# A helical minibinder against glycine cleavage system protein H

The target, glycine cleavage system protein H from Lactiplantibacillus: MSKNESAWKTMLNYYKEEHQAIHAPMVYGDLWVQTKSRQRFVFGLTADAQAALGDVLTITTPANNVHINAGETLITITGTQETKQLASPFSVTVQKINTDLADQPALIGQQAEKDNWLAKVKAD

The starting binder, 89 residues long: SLTKEQEKKIKKILKKQMKIFQKEVHNLFESIFDDDDEVEKLLDKMEEIGEDEVDEDFDEKEKKAHKLFKKIFRNFLKAVMKEVKEVLQ

The two are predicted to dock like this:
């Protein structure tokens, strides 16, 4: 071990903790929003929104590379109890849709909230 | 032993230098990696090895980031030692 090993582990852990705090998801309405980089974000469905929907039946998604303005519907989800139109909190371009969820909407009720990601986007 | 005034100055030095360290590492990782998942993967790999150890499984981005992270860490130590020596003399 180097003579600086204790300091190395301390500073590595310090940075890991700061990094996790900066990237913790924030809630905006029915979405959780996680920062991945300066312009890249992941949008997912909150547990509260899932509960309001009931069993999820369909998820309508945009095509990749589509631009969505702030406040415009990004994704529409129909459940047994209601339909939700999920507006984007800011202007974005769609980078990737979670096709596993789009193809099997029932997965939303079977997995952890963090796994219920819907779209990866790039902010304007 | 340290006086209370010296201890207070040293804590301020550490707080300042840790902020500089965090900012420099953040800027480094932003320049090399496309997203947080790549950064988290590298941080986990570095936790498994020591400062002087080499991981042959690092890809080219990881090798570059690891090398520069080590430089930033060593600069942090140098800066802390320099300022602490000034407090203690």
């Amino acid at each position: 071990m180097s003579k600086n090993e204790s300091a190395w582990k301390t500073m590595l852990n310090y940075y890991k903790e700061e990094h996790q705090a900066i990237h913790a998801p924030m809630v905006y309405g029915d979405l959780w929003v996680q920062t991945k980089s300066r312009q890249r974000f992941v949008f997912g469905l909150t547990a509260d929104a899932q509960a309001a929907l009931g069993d999820v039946l369909t998820i309508t998604t945009p095509a990749n590379n589509v631009h969505i303005n702030a406040g415009e519907t990004l994704i529409t989800i129909t459940g047994t109890q209601e339909t939700k139109q999920l507006a984007s909190p800011f202007s974005v371009t769609v980078q990737k849709i979670n096709t596993d969820l789009a193809d099997q909407p029932a997965l939303i009720g079977q997995q952890a909230e963090k796994d219920n990601w819907l779209a990866k986007v790039k902010a304007d | 032993s340290l006086t209370k005034e010296q201890e207070k100055k040293i804590k301020k030095i550490l707080k300042k230098q840790m902020k500089i360290f965090q900012k420099e590492v953040h800027n480094l990782f932003e320049s090399i990696f496309d997203d947080d998942d790549e950064v988290e993967k590298l941080l986990d790999k570095m936790e498994e090895i020591g400062e002087d150890e080499v991981d042959e499984d690092f890809d080219e981005k990881e090798k570059k980031a690891h090398k520069l992270f080590k430089k930033i860490f060593r600069n942090f130590l140098k800066a802390v030692m320099k300022e602490v020596k000034e407090v203690l003399q």

The site ran along the target's N-terminal helical stretch. There, target W8, M11, L12, Y14 and Y15 formed a largely hydrophobic face, met by side chains from three binder helices. Target K16 and K36 paired with acidic residues on binder helix 2, and the target chain continued beyond K36 through a loop into a strand.

All structures and outcomes here were computed, and no affinity was measured.

## The edges of the site

The first mutant, D34L with L77F, was expected to be a far weaker binder than the starting design, which remained the parent. Binder D34 had only grazed target S37 from a loop, while L77 on helix 3 had rested against target N4. The mutant could not be placed reliably on the target, so its contacts offered no explanation. Removing a loop charge or putting a ring beside a small polar residue could each have contributed.

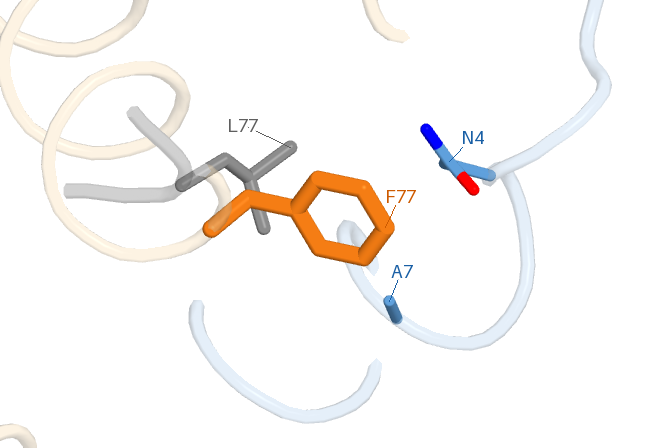
Binder L77F near target N4 and A7, with the old side chain in gray, the new one in orange and target residues in blue. Each close-up shows one of several predicted models, with close polar atoms joined by dashes; the text follows the consensus of the predictions, so the two can differ.

H26Y, D35E and D37E together were expected to give a stronger binder, and all were carried forward. On helix 1, H26 had brushed target Y15, whereas the larger Y26 packed against target I22. Loop residue 35 went from lying against target K36 to forming a salt bridge with target R40, plausibly because glutamate reaches farther, and E37 preserved the bridge to target K36. Binder E30 also engaged target S37 and R38, and M18 gained a backbone hydrogen bond with target Y14, although D36 lost one with target K36. No single substitution could be credited.

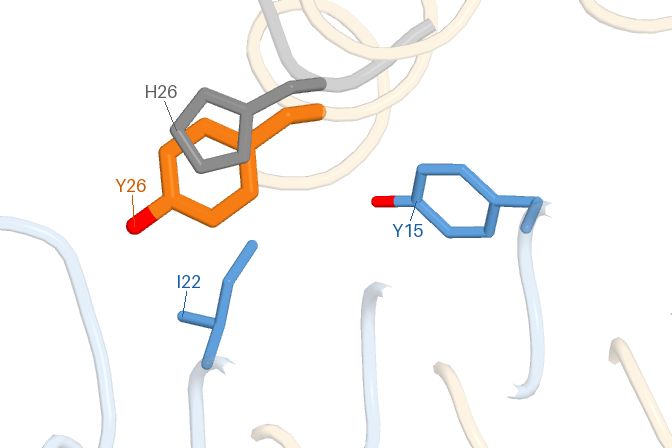
Binder H26Y with target Y15 and I22.

A weaker binder was predicted for Q22H, E30D and G50D. H22 kept the glutamine's contacts with target Y14, Y15 and E18. The shorter D30, however, no longer reached target S37 or the R38 backbone, and D50 put a negative charge beside target E5. The bridge from binder E35 to target R40 also disappeared. Lost reach and charge repulsion seemed the likeliest costs.

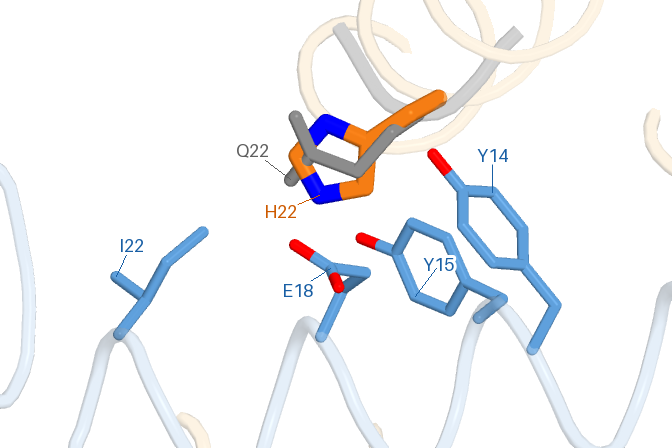
Binder Q22H among target Y14, Y15, E18 and I22.

With M18I, V25Y and E30W, all on helix 1, the mutant was expected to bind far more weakly. In the parent, M18 lay against target M11 and Y14, V25 against target Y15, and E30 along the target loop at S37 and R38. No dependable model of the complex emerged. The bulky aromatics may have crowded the interface, and tryptophan could not accept a hydrogen bond as a carboxylate does.

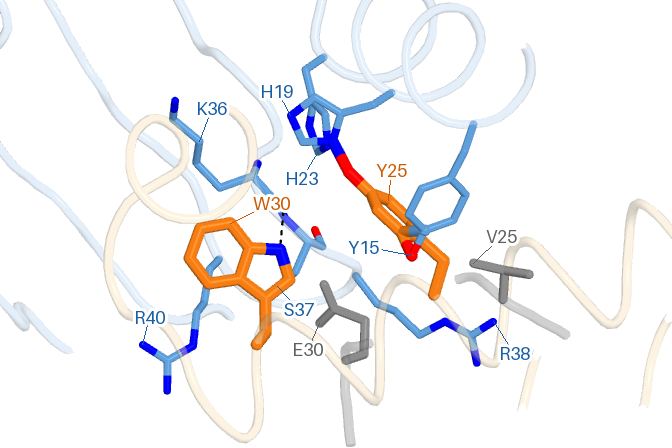
Binder E30W and V25Y with target residues including Y15, H19, S37 and R38.

The pair N27D and D44N was expected to be a stronger binder and became the parent. N27 on helix 1 had lacked a steady partner, but D27 formed a salt bridge with target R38. On helix 2, N44 replaced a salt bridge to target K16 with a hydrogen bond, and D36 gained a backbone hydrogen bond with target H19. In effect, a negative charge moved from a lysine already paired with binder E47 to an arginine, which may have been a better use of it.

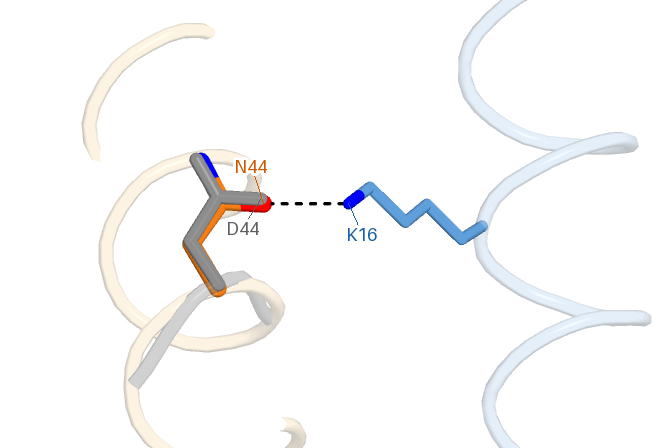
Binder D44N beside target K16.

## The target helix and its flanking charges

M18K, Q22A and D34E left predicted binding about the same, and the parent was retained. K18 still lay against target M11 and Y14, presumably using its aliphatic stem much as methionine had. A22 kept target Y15 but gave up Y14 and E18. E34 retained the backbone hydrogen bond with target R40 that D34 made in this parent.

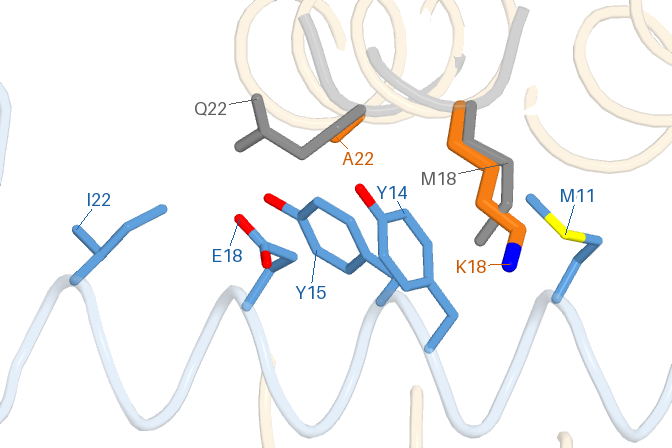
Binder Q22A and M18K with target M11, Y14, Y15, E18 and I22.

The mutant carrying D36P, E47Q and F58I was expected to be a far weaker binder. Binder D36, at the start of helix 2, had touched target H19 and H23 and held target K36 through both a salt bridge and a backbone hydrogen bond. E47 had bridged to target K16, while loop residue F58 had no regular target contact. Removing the acids facing both lysines might have mattered, but without a credible bound arrangement the cause stayed open.

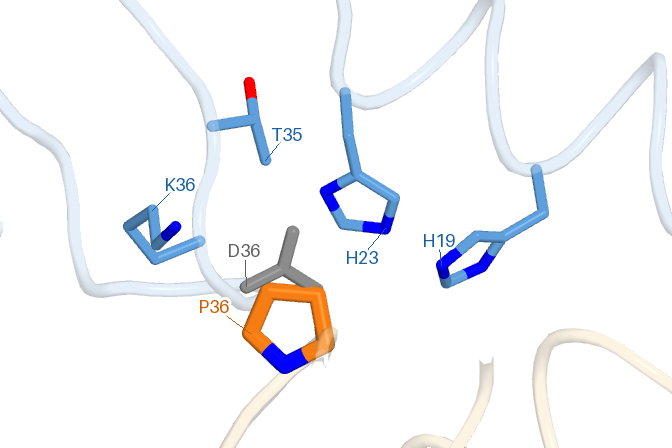
Binder D36P, laid onto the earlier design's pose, with target H19, H23, T35 and K36.

Y26V, E47L and H66S lowered the expected binding strength. The small V26 touched target Y15 in place of I22 and R38, which the tyrosine had covered. L47 exchanged the salt bridge with target K16 for packing against target L12 and N13, and S66 lost the histidine's faint contact with target W8. The bridge from binder E35 to target R40 went too. New contacts, including binder M46 against target W8, apparently did not repay these losses.

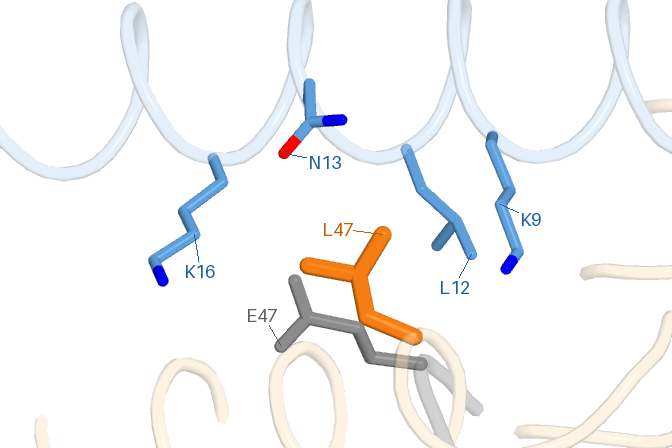
Binder E47L with target K9, L12, N13 and K16.

Much weaker binding was predicted for Y26L, V39L and L77F. In the parent, these positions had met target I22 and R38, target H19 and target N4, respectively. The mutant had no trustworthy placement to compare with that. L77F had now appeared in two heavy losses, which made it suspect, though both mutants carried other substitutions.

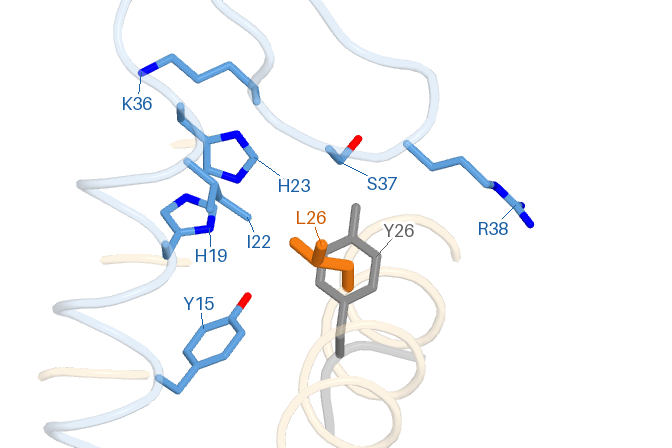
Binder Y26L with target residues including Y15, H19, I22 and R38.

Combining D27E with F73M was expected to produce a weaker binder. E27 maintained the salt bridge to target R38. On helix 3, F73 had spanned target N4, A7, W8 and M11, but methionine reached only the last two, and binder E51 lost its backbone hydrogen bond with target E5. This suggested that a broad ring filled the patch better than a narrow, flexible chain.

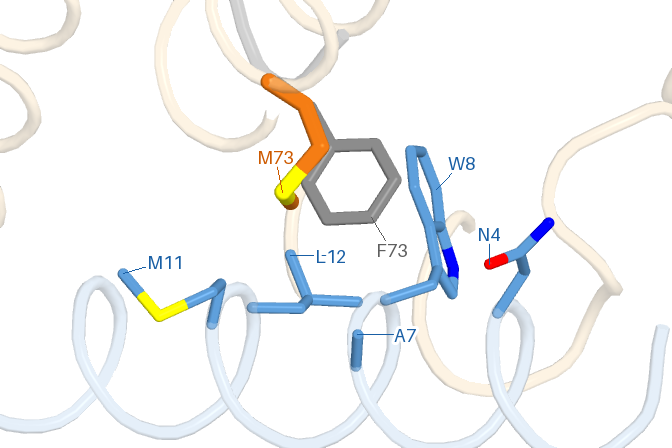
Binder F73M against target N4, A7, W8, M11 and L12.

## Helix 2 and the target's lysines

D36P and E47Q, this time without F58I, were again expected to make a far weaker binder. The acids that had paired with target K36 and K16 were gone, and the mutant found no reliable position on the target. F58I was therefore not needed for such a loss, although the shares of the other two substitutions remained unresolved.

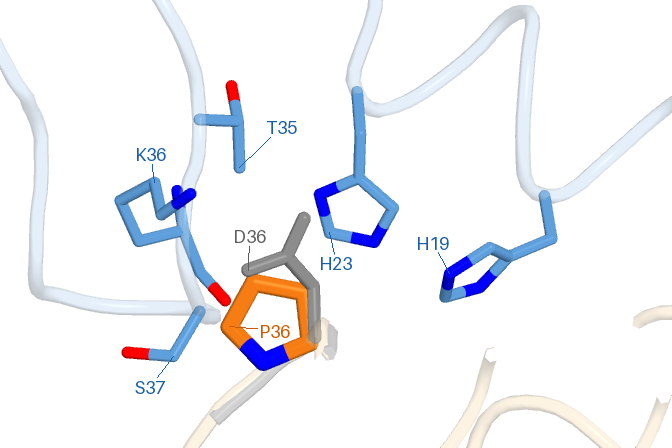
Binder D36P, superimposed on the earlier design's pose, with target H19, H23, T35, K36 and S37.

Q22A, D34E and D36P gave a mutant expected to be a stronger binder, and it became the parent. P36 lost the salt bridge and backbone hydrogen bond to target K36, but still nestled against target H23 and K36 and kept the backbone hydrogen bond with target H19. A22 touched target Y14 and Y15 but not E18, and E34 held its backbone bond to target R40.

Q22A and D34E had been neutral alongside M18K, so either the proline helped or the lysine had masked a benefit. Proline often suits the first turn of a helix, and it may have been affordable here because binder E47 was intact. The contacts alone did not explain the gain.

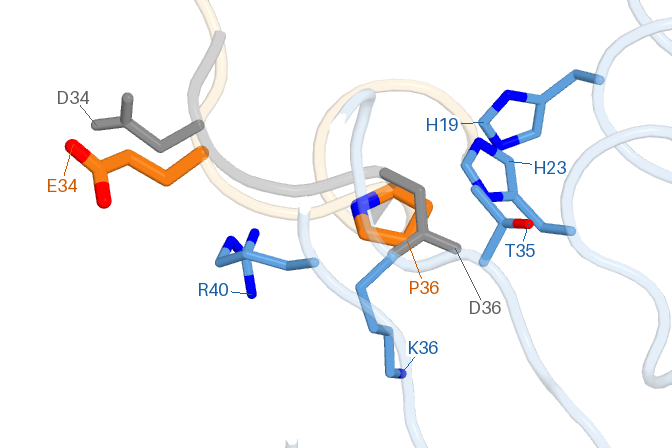
Binder D36P and D34E with target H19, H23, T35, K36 and R40.

Expected binding was essentially unchanged by E47Q, F76Y and L77I, which were not kept. Q47 replaced the salt bridge with hydrogen bonds to target N13 and K16 and packing against target L12 and K16. Y76 met target M11 as phenylalanine had, while I77 drew back to a light touch on target N4 and A7. Binder P36 and Q47 coexisted here without an overall penalty, so their earlier cost seemed to depend on the surrounding sequence.

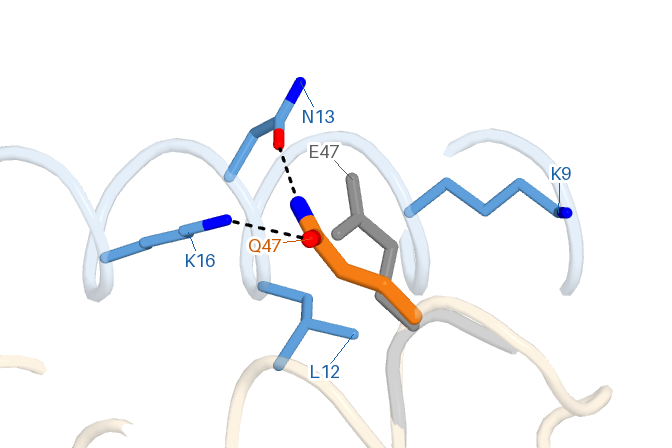
Binder E47Q with target K9, L12, N13 and K16.

## The tyrosine patch and its polar borders

The mutant with M18L, A22V and E47R was expected to be a weaker binder than its parent. L18 preserved the packing against target M11 and Y14 but lost the backbone hydrogen bond to the latter, while V22 added contact with target E18. R47 hydrogen-bonded to target N13 but set a positive charge beside target K16, probably turning an attraction into a repulsion. Binder F21 also lost target Y14, and E30 and E51 lost hydrogen bonds at opposite ends of the site.

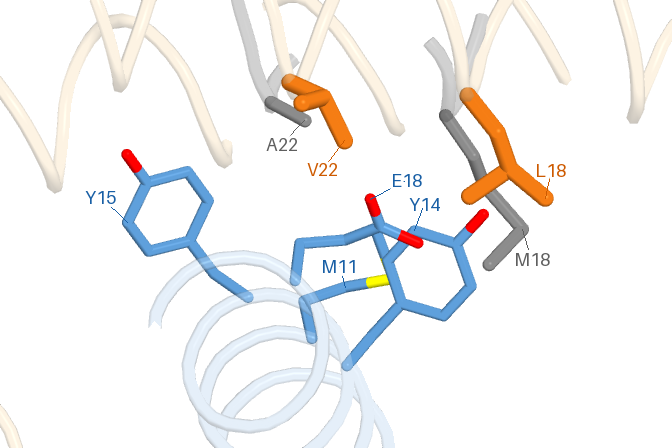
Binder A22V and M18L with target M11, Y14, Y15 and E18.

Predicted binding fell sharply with Y26K, E34R and E51D. K26 traded packing against target I22 for a salt bridge with target E18. R34 brought a like charge close to target R40, where there had been a backbone hydrogen bond. Binder E51 had contacted target S2, E5 and W8, but the shorter D51 held none of them steadily, and the bridge from binder D27 to target R38 also broke. Both ends of the interface appeared to have loosened.

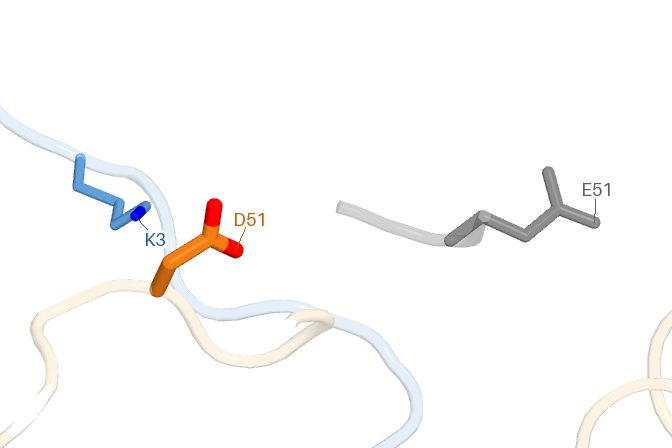
Binder E51D near target K3, with the old binder laid onto the new pose.

A far weaker binder was also expected from D27L, E30D and L43E. These removed the acid paired with target R38, shortened the side chain reaching the target loop at S37 and R38, and put a charge where leucine had lain against target Y15, K16 and H19. The complex could not be modelled with confidence. Partly burying a carboxylate at binder position 43 was one plausible cost, even with a lysine nearby.

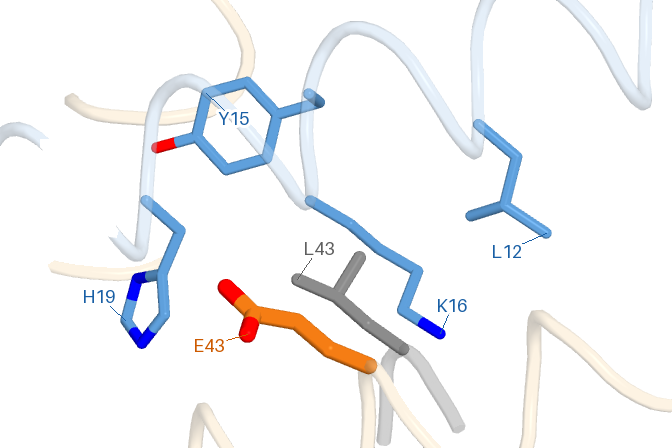
Binder L43E, laid onto the earlier design's pose, with target L12, Y15, K16 and H19.

E35D with L43Y was expected to bind much more weakly than the parent. D35 still bridged to target R40, showing that glutamate's length was not essential for that contact, and Y43 had the same target partners as leucine. The losses lay on helix 1, where M18 gave up its hydrogen bond to target Y14, F21 left that same tyrosine, and A22 left target Y15. The larger residue at position 43 may have shifted the helices against the target.

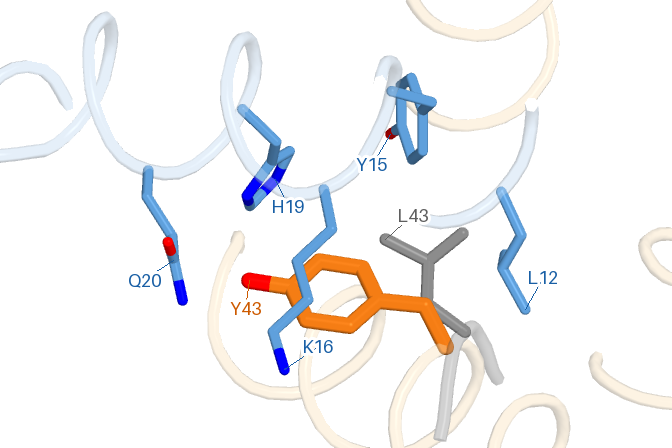
Binder L43Y with target L12, Y15, K16, H19 and Q20.

## The interface as a whole

The best design came from the Q22A, D34E and D36P mutant, which had inherited H26Y, N27D, D35E, D37E and D44N. It was expected to be a far stronger binder than the starting design, and its interface was predicted with confidence.

Its sequence: SLTKEQEKKIKKILKKQMKIFAKEVYDLFESIFEEPEEVEKLLNKMEEIGEDEVDEDFDEKEKKAHKLFKKIFRNFLKAVMKEVKEVLQ

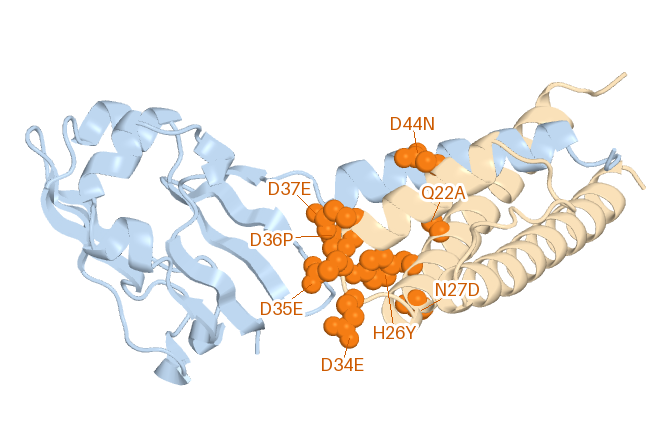
The whole final complex, with the target in pale blue, the binder in pale orange and side chains that differ from the start as orange spheres.

The predictions favored a close-fitting hydrophobic surface along the target helix. Binder M18, F21, A22, V25 and F29 covered target M11, Y14 and Y15, with Y26 extending the cover to target I22. Binder V39, L43 and M46 followed the helix from target H19 to L12, while F69, F73 and F76 gathered around target W8 and M11.

Around that core, they favored acids facing the target's basic residues: binder D27 for R38, E35 for R40, E37 for K36 and E47 for K16, with neutral N44 assisting at that last lysine. Glutamate at binder positions 30 and 51 made contacts that aspartate did not. Proline at 36 and glutamine at 47 were acceptable in some sequences and accompanied large losses in others.

The predictions disfavored mutants with positive charge opposite target K16 or R40, a bulky or charged residue at binder 43, larger aromatics at 25, 30 or 77, or no ring at 26 or 73. Every mutant combined substitutions, so these preferences remained inferences, best supported where a predicted loss coincided with a specific lost contact.